Mutating a nanobody against a bacterial antitoxin

The target is the antitoxin component of a bacterial toxin-antitoxin system.

Target sequence: MSDNFTIDNFESIYEAILLIEERFSEVSQAEDFVLSPHGVIMLDSIAMRLQVIGELVKKIKKSDPDIFTNFPNIEWGMIIRLRDIISHHYAVIDHEIIYDICKNHIPALKAAVSEILKK

Starting nanobody, numbered sequentially rather than by an antibody scheme: QVQLVESGGGLVQAGGSLRLSCAASRSDFDLYVIGWYRQAPGKQRELVADIGIFGTTNYADSVKGRFTIARDNAKNTAYLQMNSLKPEDTAVYYCNARSIDRSLGNLWGQGTQVTVSS

Modelled complex:
């Protein structure tokens, strides 16, 4: 059972995911993030959206943790942990790990959030 | 001084199995991409398998379907299950850990010898 606060936060997560997808659409390999100034802008922008997502997941975990048990394929705890890492280590983020997240994990997160939001 | 310790290597007959373990003493183990590399005499070190912080696995073509990488973050340990071993799998196997924070560099174990007899 979800309340308006939880749904509003998932809507914000969904919006952040869409921004990540738009920016990642310009990236075909991990090295694209570091080979040009535009690539670096995309990397920084995606990292900021990942931070936003982690913060919102943390807020939902505090207020409505049971919703996550319906989506055990998503590493919700690691998403929160990633936010902490980015906020403390932002100058030296490994672009290959960001690429893996975008390519291999964002699609599953989008599907879970879409289902929660009945999209 | 080495923060990664490999174990489980040894001598095994072709067709046999071994399970390698990589134990870490660091509490932030879950923030590392863990990889197994191998180096045969006279050859360059090559990636065998890795597992990402969110669980994405990758395998070298030569080991696909025979080797399985896994991690247990609660125990700060990663595993490489090696089945259907062949003489060409003979090598020193090294555990590697790579952080999302690039300034921490790569951590390497000392290696464990795997020898597969025909």
């Amino acid at each position: 059972m979800s309340d308006n606060f939880t749904i509003d936060n998932f809507e914000s997560i969904y919006e952040a995911i869409l921004l990540i997808e738009e920016r990642f659409s310009e990236v075909s390999q991990a090295e694209d993030f570091v080979l040009s100034p535009h690539g670096v802008i995309m990397l920084d922008s995606i990292a900021m959206r990942l931070q936003v997502i982690g913060e919102l997941v943390k807020k939902i975990k505090k207020s409505d943790p049971d919703i996550f048990t319906n989506f055990p394929n998503i590493e919700w705890g690691m998403i929160i942990r990633l936010r902490d890492i980015i906020s403390h280590h932002y100058a030296v983020i490994d672009h290959e790990i960001i690429y893996d997240i975008c390519k291999n994990h964002i699609p599953a997160l989008k599907a879970a959030v879409s289902e929660i939001l009945k999209k | 001084q080495v923060q990664l310790v490999e174990s489980g290597g040894g001598l095994v007959q072709a067709g046999g199995s071994l399970r390698l373990s990589c134990a870490a003493s660091r509490s932030d183990f879950d923030l590392y991409v863990i990889g197994w590399y191998r180096q045969a005499p006279g050859k360059q070190r090559e990636l065998v398998a890795d597992i990402g912080i969110f669980g994405t696995t990758n395998y070298a073509d030569s080991v696909k379907g025979r080797f399985t990488i896994a991690r247990d973050n609660a125990k700060n340990t990663a595993y490489l299950q090696m089945n259907s071993l062949k003489p060409e799998d003979t090598a020193v196997y090294y555990c590697n850990a790579r952080s999302i924070d690039r300034s921490l560099g790569n951590l390497w174990g000392q290696g464990t010898q795997v020898t597969v007899s025909s």

Every structure here is computed, and every change in binding is a model's estimate from the predicted interface, not a measurement.

Q: What does I100A, which shortens an isoleucine in the nanobody's CDR3 loop, do to binding?

A: Predicted affinity increases, and this design becomes the reference, the best so far and the basis for the next mutation. Ile100 lies against the target's Ile85, Ile93 and Ile97. Alanine gives up those contacts but keeps the backbone hydrogen bond to target Asp94, while the nanobody's Asp30 gains a contact with target Met78. Losing hydrophobic contact is usually costly, so the larger side chain may have been crowding this spot.

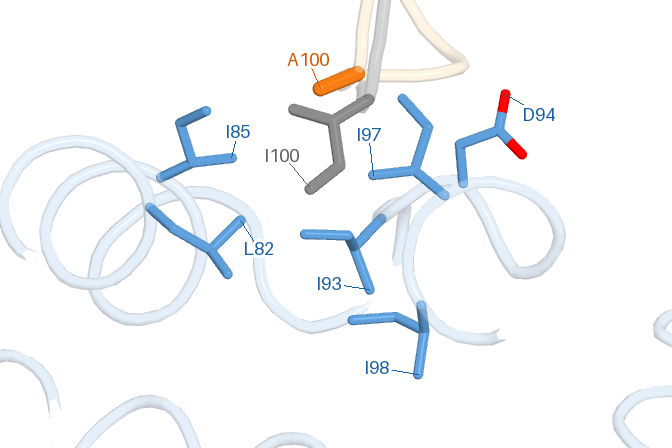
I100A near target Ile85, Ile93, Asp94 and Ile97, with the old side chain in gray, the new one in orange and target residues in blue. Throughout, dashed lines are the polar contacts of just the one model drawn; the text follows the consensus of the predictions, so the two can differ.

Q: How does G105D, further along CDR3, fare?

A: Predicted affinity is about the same, and the reference keeps Gly105. Neither glycine nor aspartate makes a consistent contact with the target, so the added negative charge appears to have nothing to attract or repel.

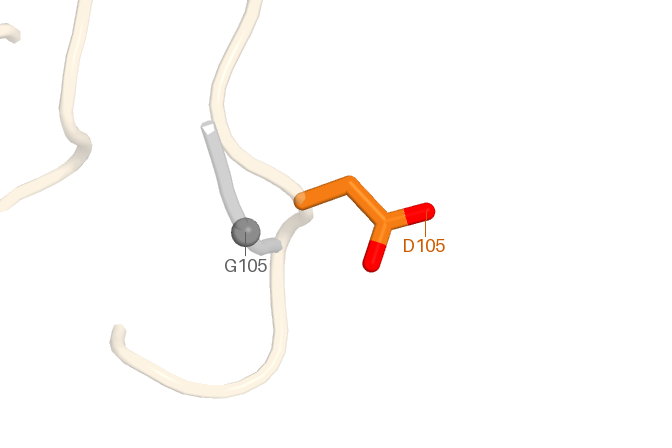
G105D, with no target residue close enough to be drawn.

Q: What happens with I53T in the CDR2 loop?

A: There is a large decrease in predicted affinity, so Ile53 stays. The isoleucine rests against the target's Met78 and Ile97, both hydrophobic. With threonine, the model cannot place the nanobody reliably, leaving no new contacts to inspect. A shorter side chain carrying a hydroxyl is probably a poor match for this oily patch.

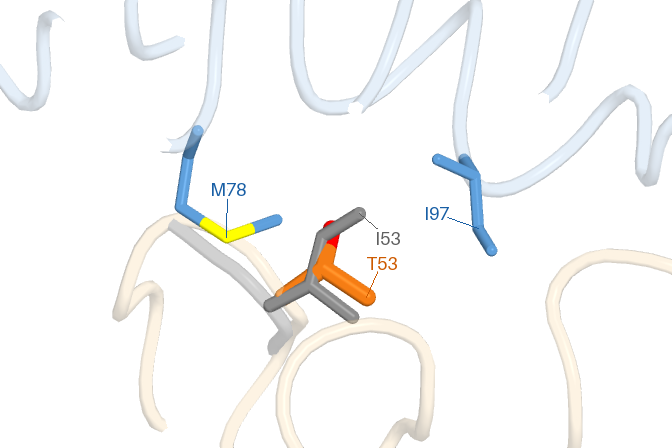
I53T beside target Met78 and Ile97.

Q: Next door, F54Q replaces an aromatic ring with a polar amide. What follows?

A: Predicted affinity decreases sharply, and the mutation is dropped. In the reference, Phe54 nestles among the target's Glu75, Met78, Ile79, Ile101 and His105, a largely hydrophobic site. The glutamine design has no dependable binding arrangement, but a flexible polar chain would be expected to fill that space less well than a flat, nonpolar ring.

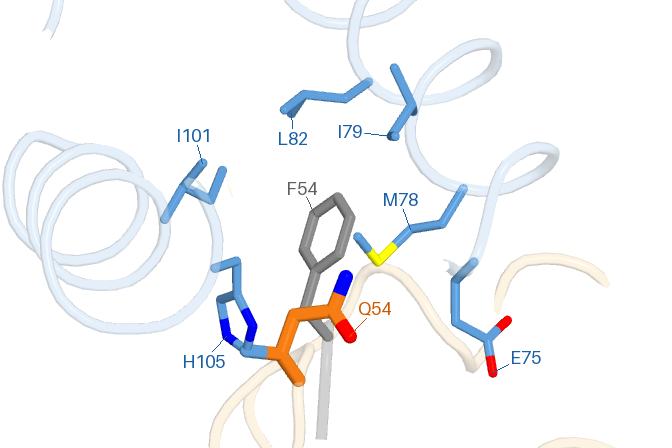
F54Q among target Glu75, Met78, Ile79, Ile101 and His105.

Q: G52Y puts a tyrosine where CDR2 has no side chain. How does the design respond?

A: Predicted affinity increases greatly, and G52Y joins I100A in the reference. Gly52 has no lasting contact with the target, whereas Tyr52 lies against Glu96, Ile97 and Asp100 on a target helix. The ring seems to fill unused space, extending the surface that neighboring Ile53 and Phe54 already cover without costing any existing contact.

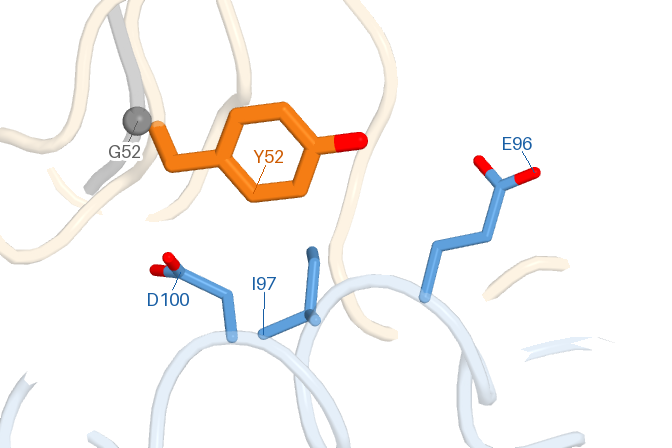
G52Y next to target Glu96, Ile97 and Asp100.

Q: Does S27D, which adds a negative charge to CDR1, change anything?

A: Predicted affinity holds steady, and Ser27 remains. The serine only grazes the target's Arg81, and aspartate does the same. Opposite charges could in principle form a salt bridge, but none appears here.

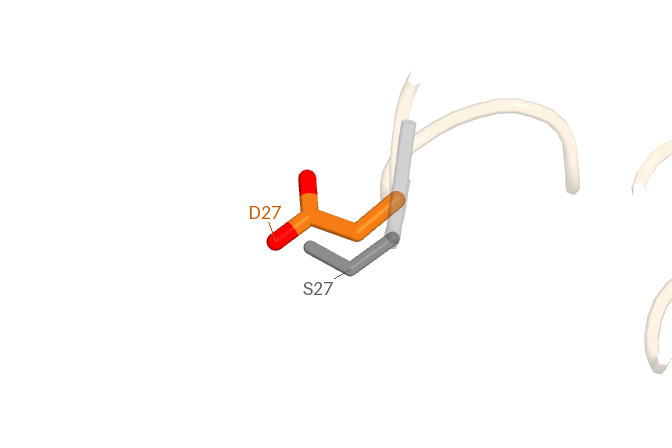
S27D, with no target residue near enough to show.

Q: And the opposite charge at that position, S27K?

A: Again predicted affinity is essentially unchanged, and the reference stands. Lysine, like serine, makes only glancing contact with target Arg81. With neutral, negative and positive side chains all faring alike, position 27 looks too peripheral for its charge to matter.

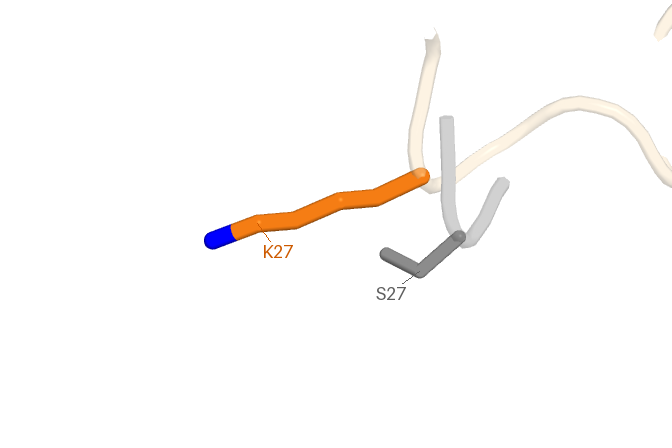
S27K, with no target residue within drawing range.

Q: F54Y adds a hydroxyl to the ring of the nanobody's Phe54. What is the effect?

A: A large decrease in predicted affinity, so phenylalanine is kept. Tyrosine still meets the target's Met78, Ile101 and His105 but loses Glu75 and Ile79. Elsewhere, the nanobody's Thr56 loses its packing against target Asp100, and its Ala100 picks up target Ile97. The site may have no room or no partner for the hydroxyl, forcing the ring and its loop to shift.

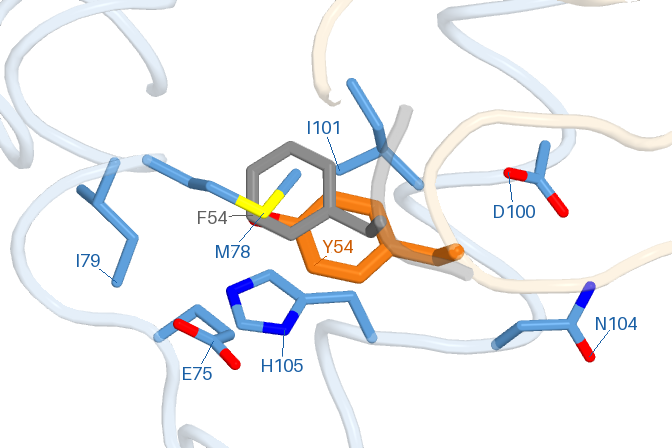
F54Y among target Glu75, Met78, Ile79, Asp100, Ile101 and His105.

Q: What about F54R, a long, positively charged side chain in the same place?

A: Predicted affinity decreases steeply, and Phe54 stays. One might imagine arginine pairing with the target's Glu75, but the model finds no convincing way to dock this design. The likely problem is that a charge, which is costly to remove from water, takes the ring's place beside target Met78, Ile79 and Ile101.

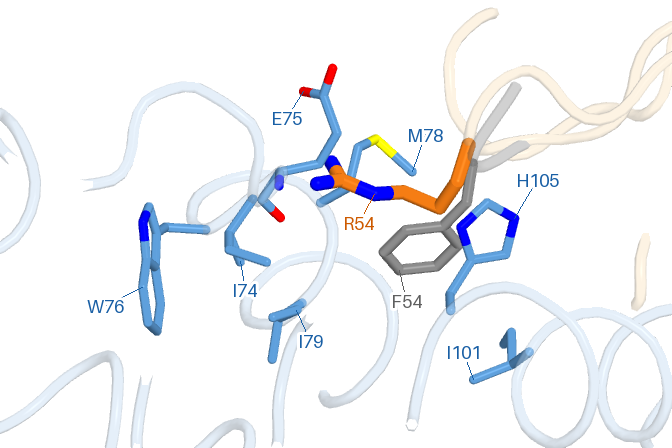
F54R laid onto the reference pose, near target Glu75, Met78, Ile79, Ile101 and His105.

Q: How does arginine do at another CDR2 position, in Y52R?

A: This design shows a large decrease in predicted affinity and is set aside. Tyr52 spans the target's Glu96, Ile97 and Asp100, while arginine touches only Asp100 and forms no salt bridge despite the acidic surroundings. A new hydrogen bond from the nanobody's Arg102 to the backbone of target Val92 does not make up the difference. The ring's broad surface seems to be worth more here than a complementary charge.

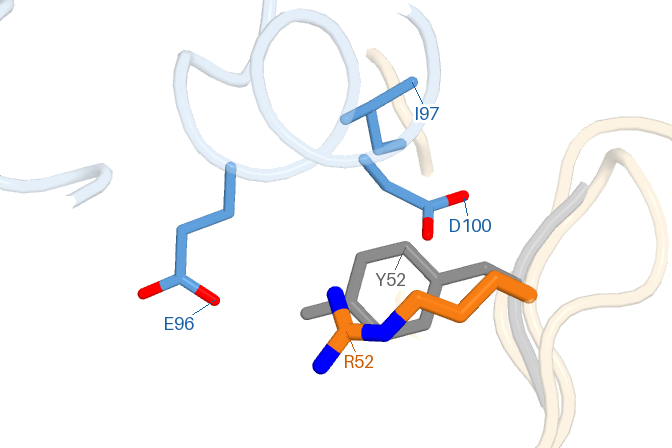
Y52R beside target Glu96, Ile97 and Asp100.

Q: I53M exchanges one hydrophobic CDR2 residue for another. How does it compare?

A: Predicted affinity decreases, and the reference retains Ile53. Methionine reaches the same target residues, Met78 and Ile97, though the nanobody's Tyr52 loses contact with target Glu96. The penalty is milder than with threonine, which suggests that this position needs hydrophobic bulk and also benefits from isoleucine's stiffer, branched shape.

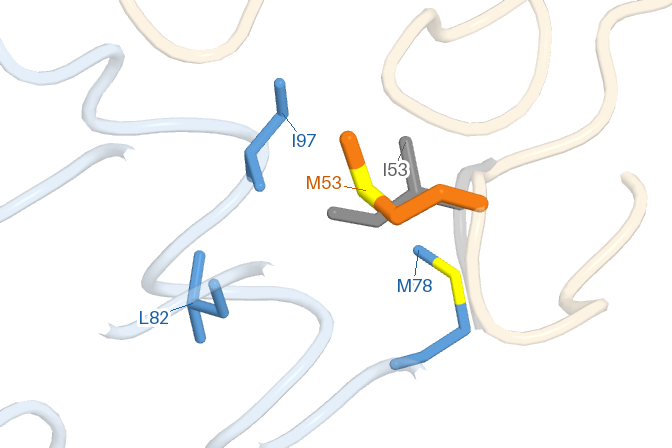
I53M near target Met78, Leu82 and Ile97.

Q: Back in CDR3, what comes of removing a charge with D101T?

A: Predicted affinity stays roughly level, so the mutation is not adopted. Asp101 only brushes the target's Ile85, His88, Ala91 and Val92. Threonine settles against Ala91, and the nanobody's Asp30 gains packing against target Arg81. These added contacts bring no clear benefit, so simply losing the charge does not appear to be enough.

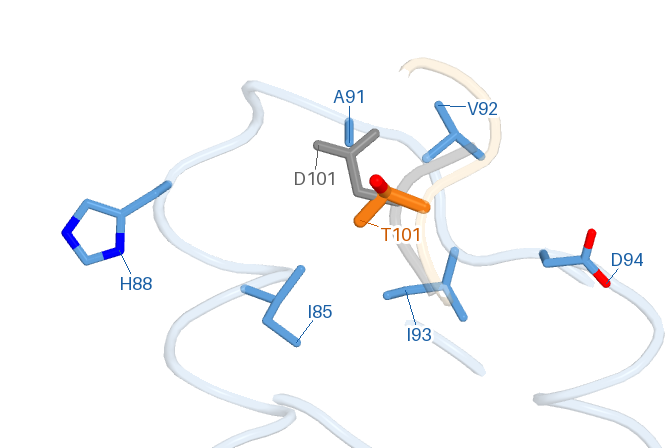
D101T near target Ile85, His88, Ala91 and Val92.

Q: What does R98Y, near the start of CDR3, do?

A: It decreases predicted affinity, and Arg98 is kept. The arginine forms salt bridges with the target's Asp94 and Glu96. Tyrosine stays engaged, lying against Asp94 and Ile97 and hydrogen bonding to Glu96, but it is neutral. Charge pairing probably counts for more than ring contact here, the reverse of what the same two amino acids show at nanobody position 52.

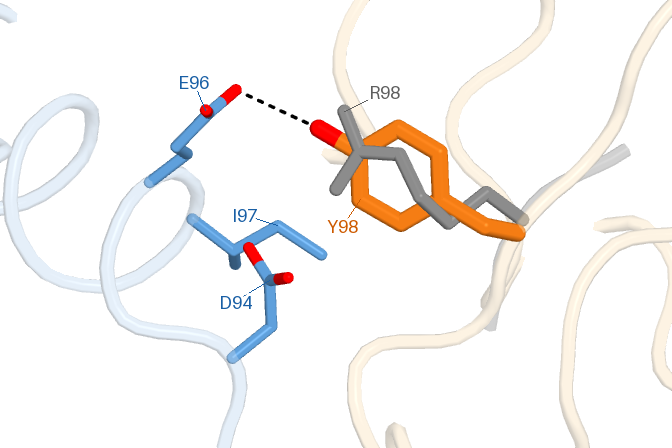
R98Y beside target Asp94, Glu96 and Ile97.

Q: D101I swaps the CDR3 aspartate for a branched hydrocarbon. What is the result?

A: Predicted affinity increases, and the reference is now G52Y+I100A+D101I. Where aspartate skims the surface, isoleucine sits against the target's Ile85 and Ala91, nonpolar partners that plausibly suit it better.

Other contacts shift too. The nanobody's Tyr52 trades packing against target Glu96 for a hydrogen bond to it, its Ala100 takes over from its Val33 in touching target Ile97, and its Thr56 loses packing against target Asp100. Some of the gain may come from this resettling.

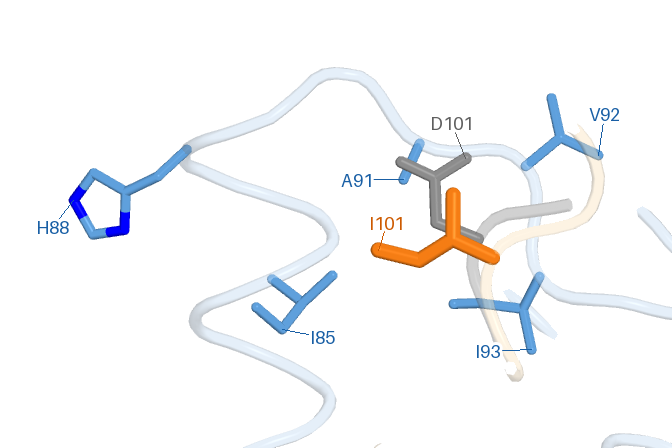
D101I near target Ile85, His88, Ala91 and Val92.

Q: Does S103N, a polar-for-polar swap in CDR3, make a difference?

A: No appreciable change in predicted affinity results, and Ser103 stays. Neither side chain holds a stable contact with the target in this background, so both probably face mostly water.

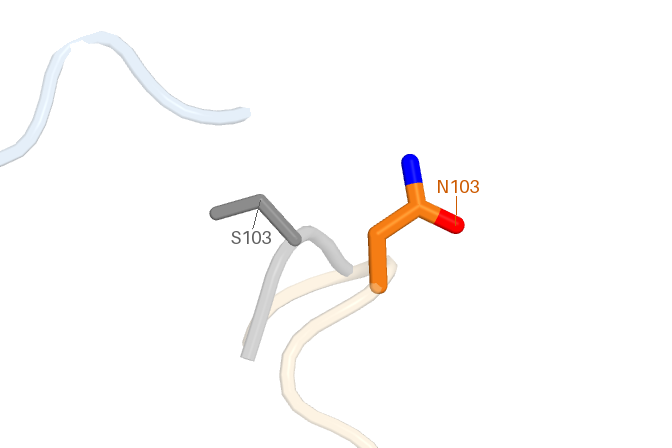
S103N, with no target residue close enough to appear.

Q: T56L makes a CDR2 residue larger and more hydrophobic. How does that go?

A: Predicted affinity decreases by a wide margin, so the reference keeps Thr56. The threonine hydrogen bonds to the target's Asp100 and His105, which a leucine side chain cannot do. The mutant complex is too uncertain to read contacts from, but lost hydrogen bonds and extra bulk beside polar groups are reasonable suspects.

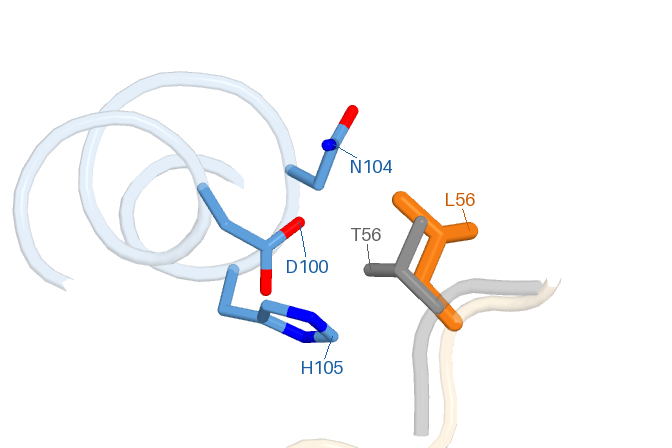
T56L laid onto the reference pose, near target Asp100, Asn104 and His105.

Q: What happens when I101S puts a small polar residue at the nanobody's position 101?

A: The decrease in predicted affinity is large, and isoleucine remains. Serine touches the target's His89 instead of Ile85 and Ala91. The shifts that accompanied D101I also reverse, including the hydrogen bond from Tyr52 to target Glu96 and the contact between Ala100 and target Ile97. This supports the idea that a sizeable nonpolar side chain here helps seat the wider interface.

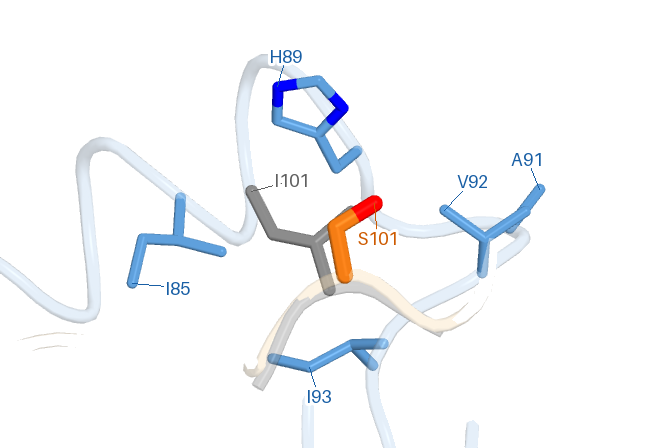
I101S near target Ile85, His89 and Ala91.

Q: One position earlier in CDR3, how does A100L fare?

A: Predicted affinity decreases strongly, and Ala100 stays. Leucine keeps alanine's backbone hydrogen bond to target Asp94 and its contact with Ile97, and adds Leu82, Ile85 and Ile93. The nanobody's Val33, Thr56 and Arg102 also gain contacts, although Tyr52 loses its hydrogen bond to target Glu96. More contact need not mean a better fit. Both isoleucine and leucine trail alanine here, perhaps because their bulk nudges the nanobody out of its preferred position.

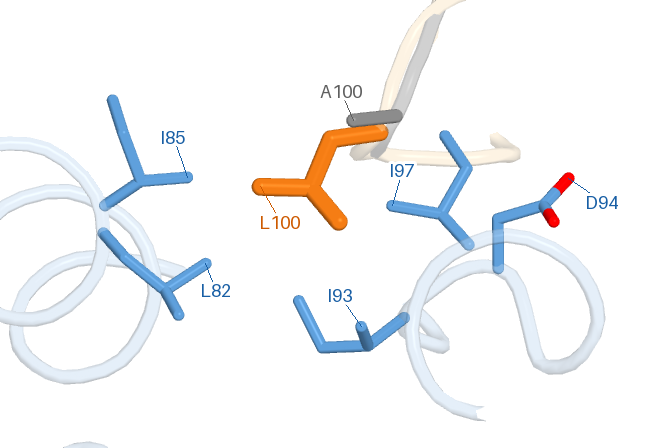
A100L among target Leu82, Ile85, Ile93, Asp94 and Ile97.

Q: What about I101M, which gives CDR3 a longer, unbranched side chain?

A: Predicted affinity is about equal, and the reference is unchanged. Methionine preserves isoleucine's contacts with the target's Ile85 and Ala91 and also reaches Ile93. Unlike nanobody position 53, this one seems to accept either hydrophobic shape.

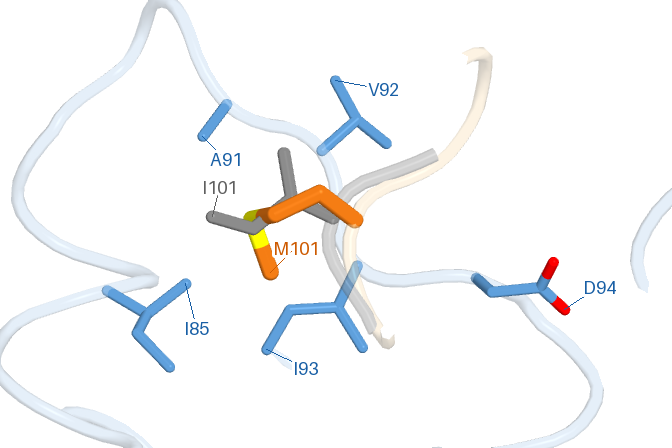
I101M near target Ile85, Ala91 and Ile93.

The best design overall is G52Y+I100A+D101I. Its predicted affinity is far higher than that of the starting nanobody, and its interface is modelled with confidence.

Final sequence: QVQLVESGGGLVQAGGSLRLSCAASRSDFDLYVIGWYRQAPGKQRELVADIYIFGTTNYADSVKGRFTIARDNAKNTAYLQMNSLKPEDTAVYYCNARSAIRSLGNLWGQGTQVTVSS

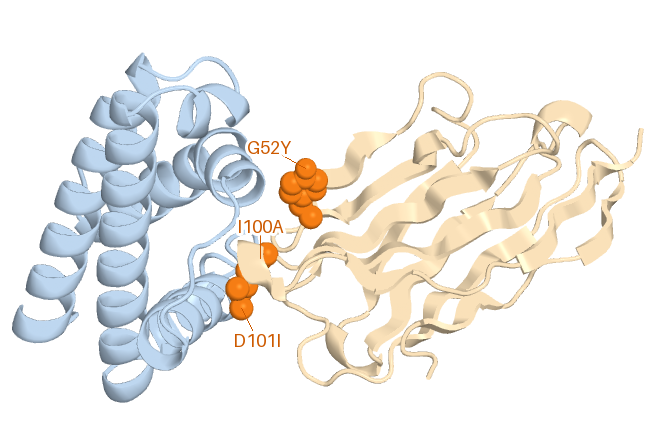
The whole final complex, with the target in pale blue, the nanobody in pale orange and the side chains from G52Y+I100A+D101I as orange spheres.

So what does this target want from a binder? The predictions favor a CDR2 that closely fits the target's helices. That means tyrosine at 52 across target Glu96, Ile97 and Asp100, isoleucine at 53 against Met78 and Ile97, and phenylalanine at 54 in the site lined by target Met78, Ile79 and Ile101. Around this core they favor matched polar partners, with Thr56 hydrogen bonding to target Asp100 and His105, and Arg98 pairing with target Asp94 and Glu96.

In CDR3, the predictions favor a small residue at 100, where the backbone bonds to target Asp94, followed by isoleucine or methionine at 101 against target Ile85 and Ala91. The final model also has Asp30 pairing with target Arg81, Leu31 against target Arg81 and Ile85, and Arg102 bonding through its backbone to target Val92, though no mutation tests these.

The changes to avoid, as modelled, are polar groups at nanobody positions 53 and 54 (even a single added hydroxyl), methionine at 53, arginine at 52, leucine at 56, tyrosine at 98, bulk at 100 and serine at 101. The mutations tried at 27, 103 and 105, which have little or no contact with the target, leave predicted affinity about where it is.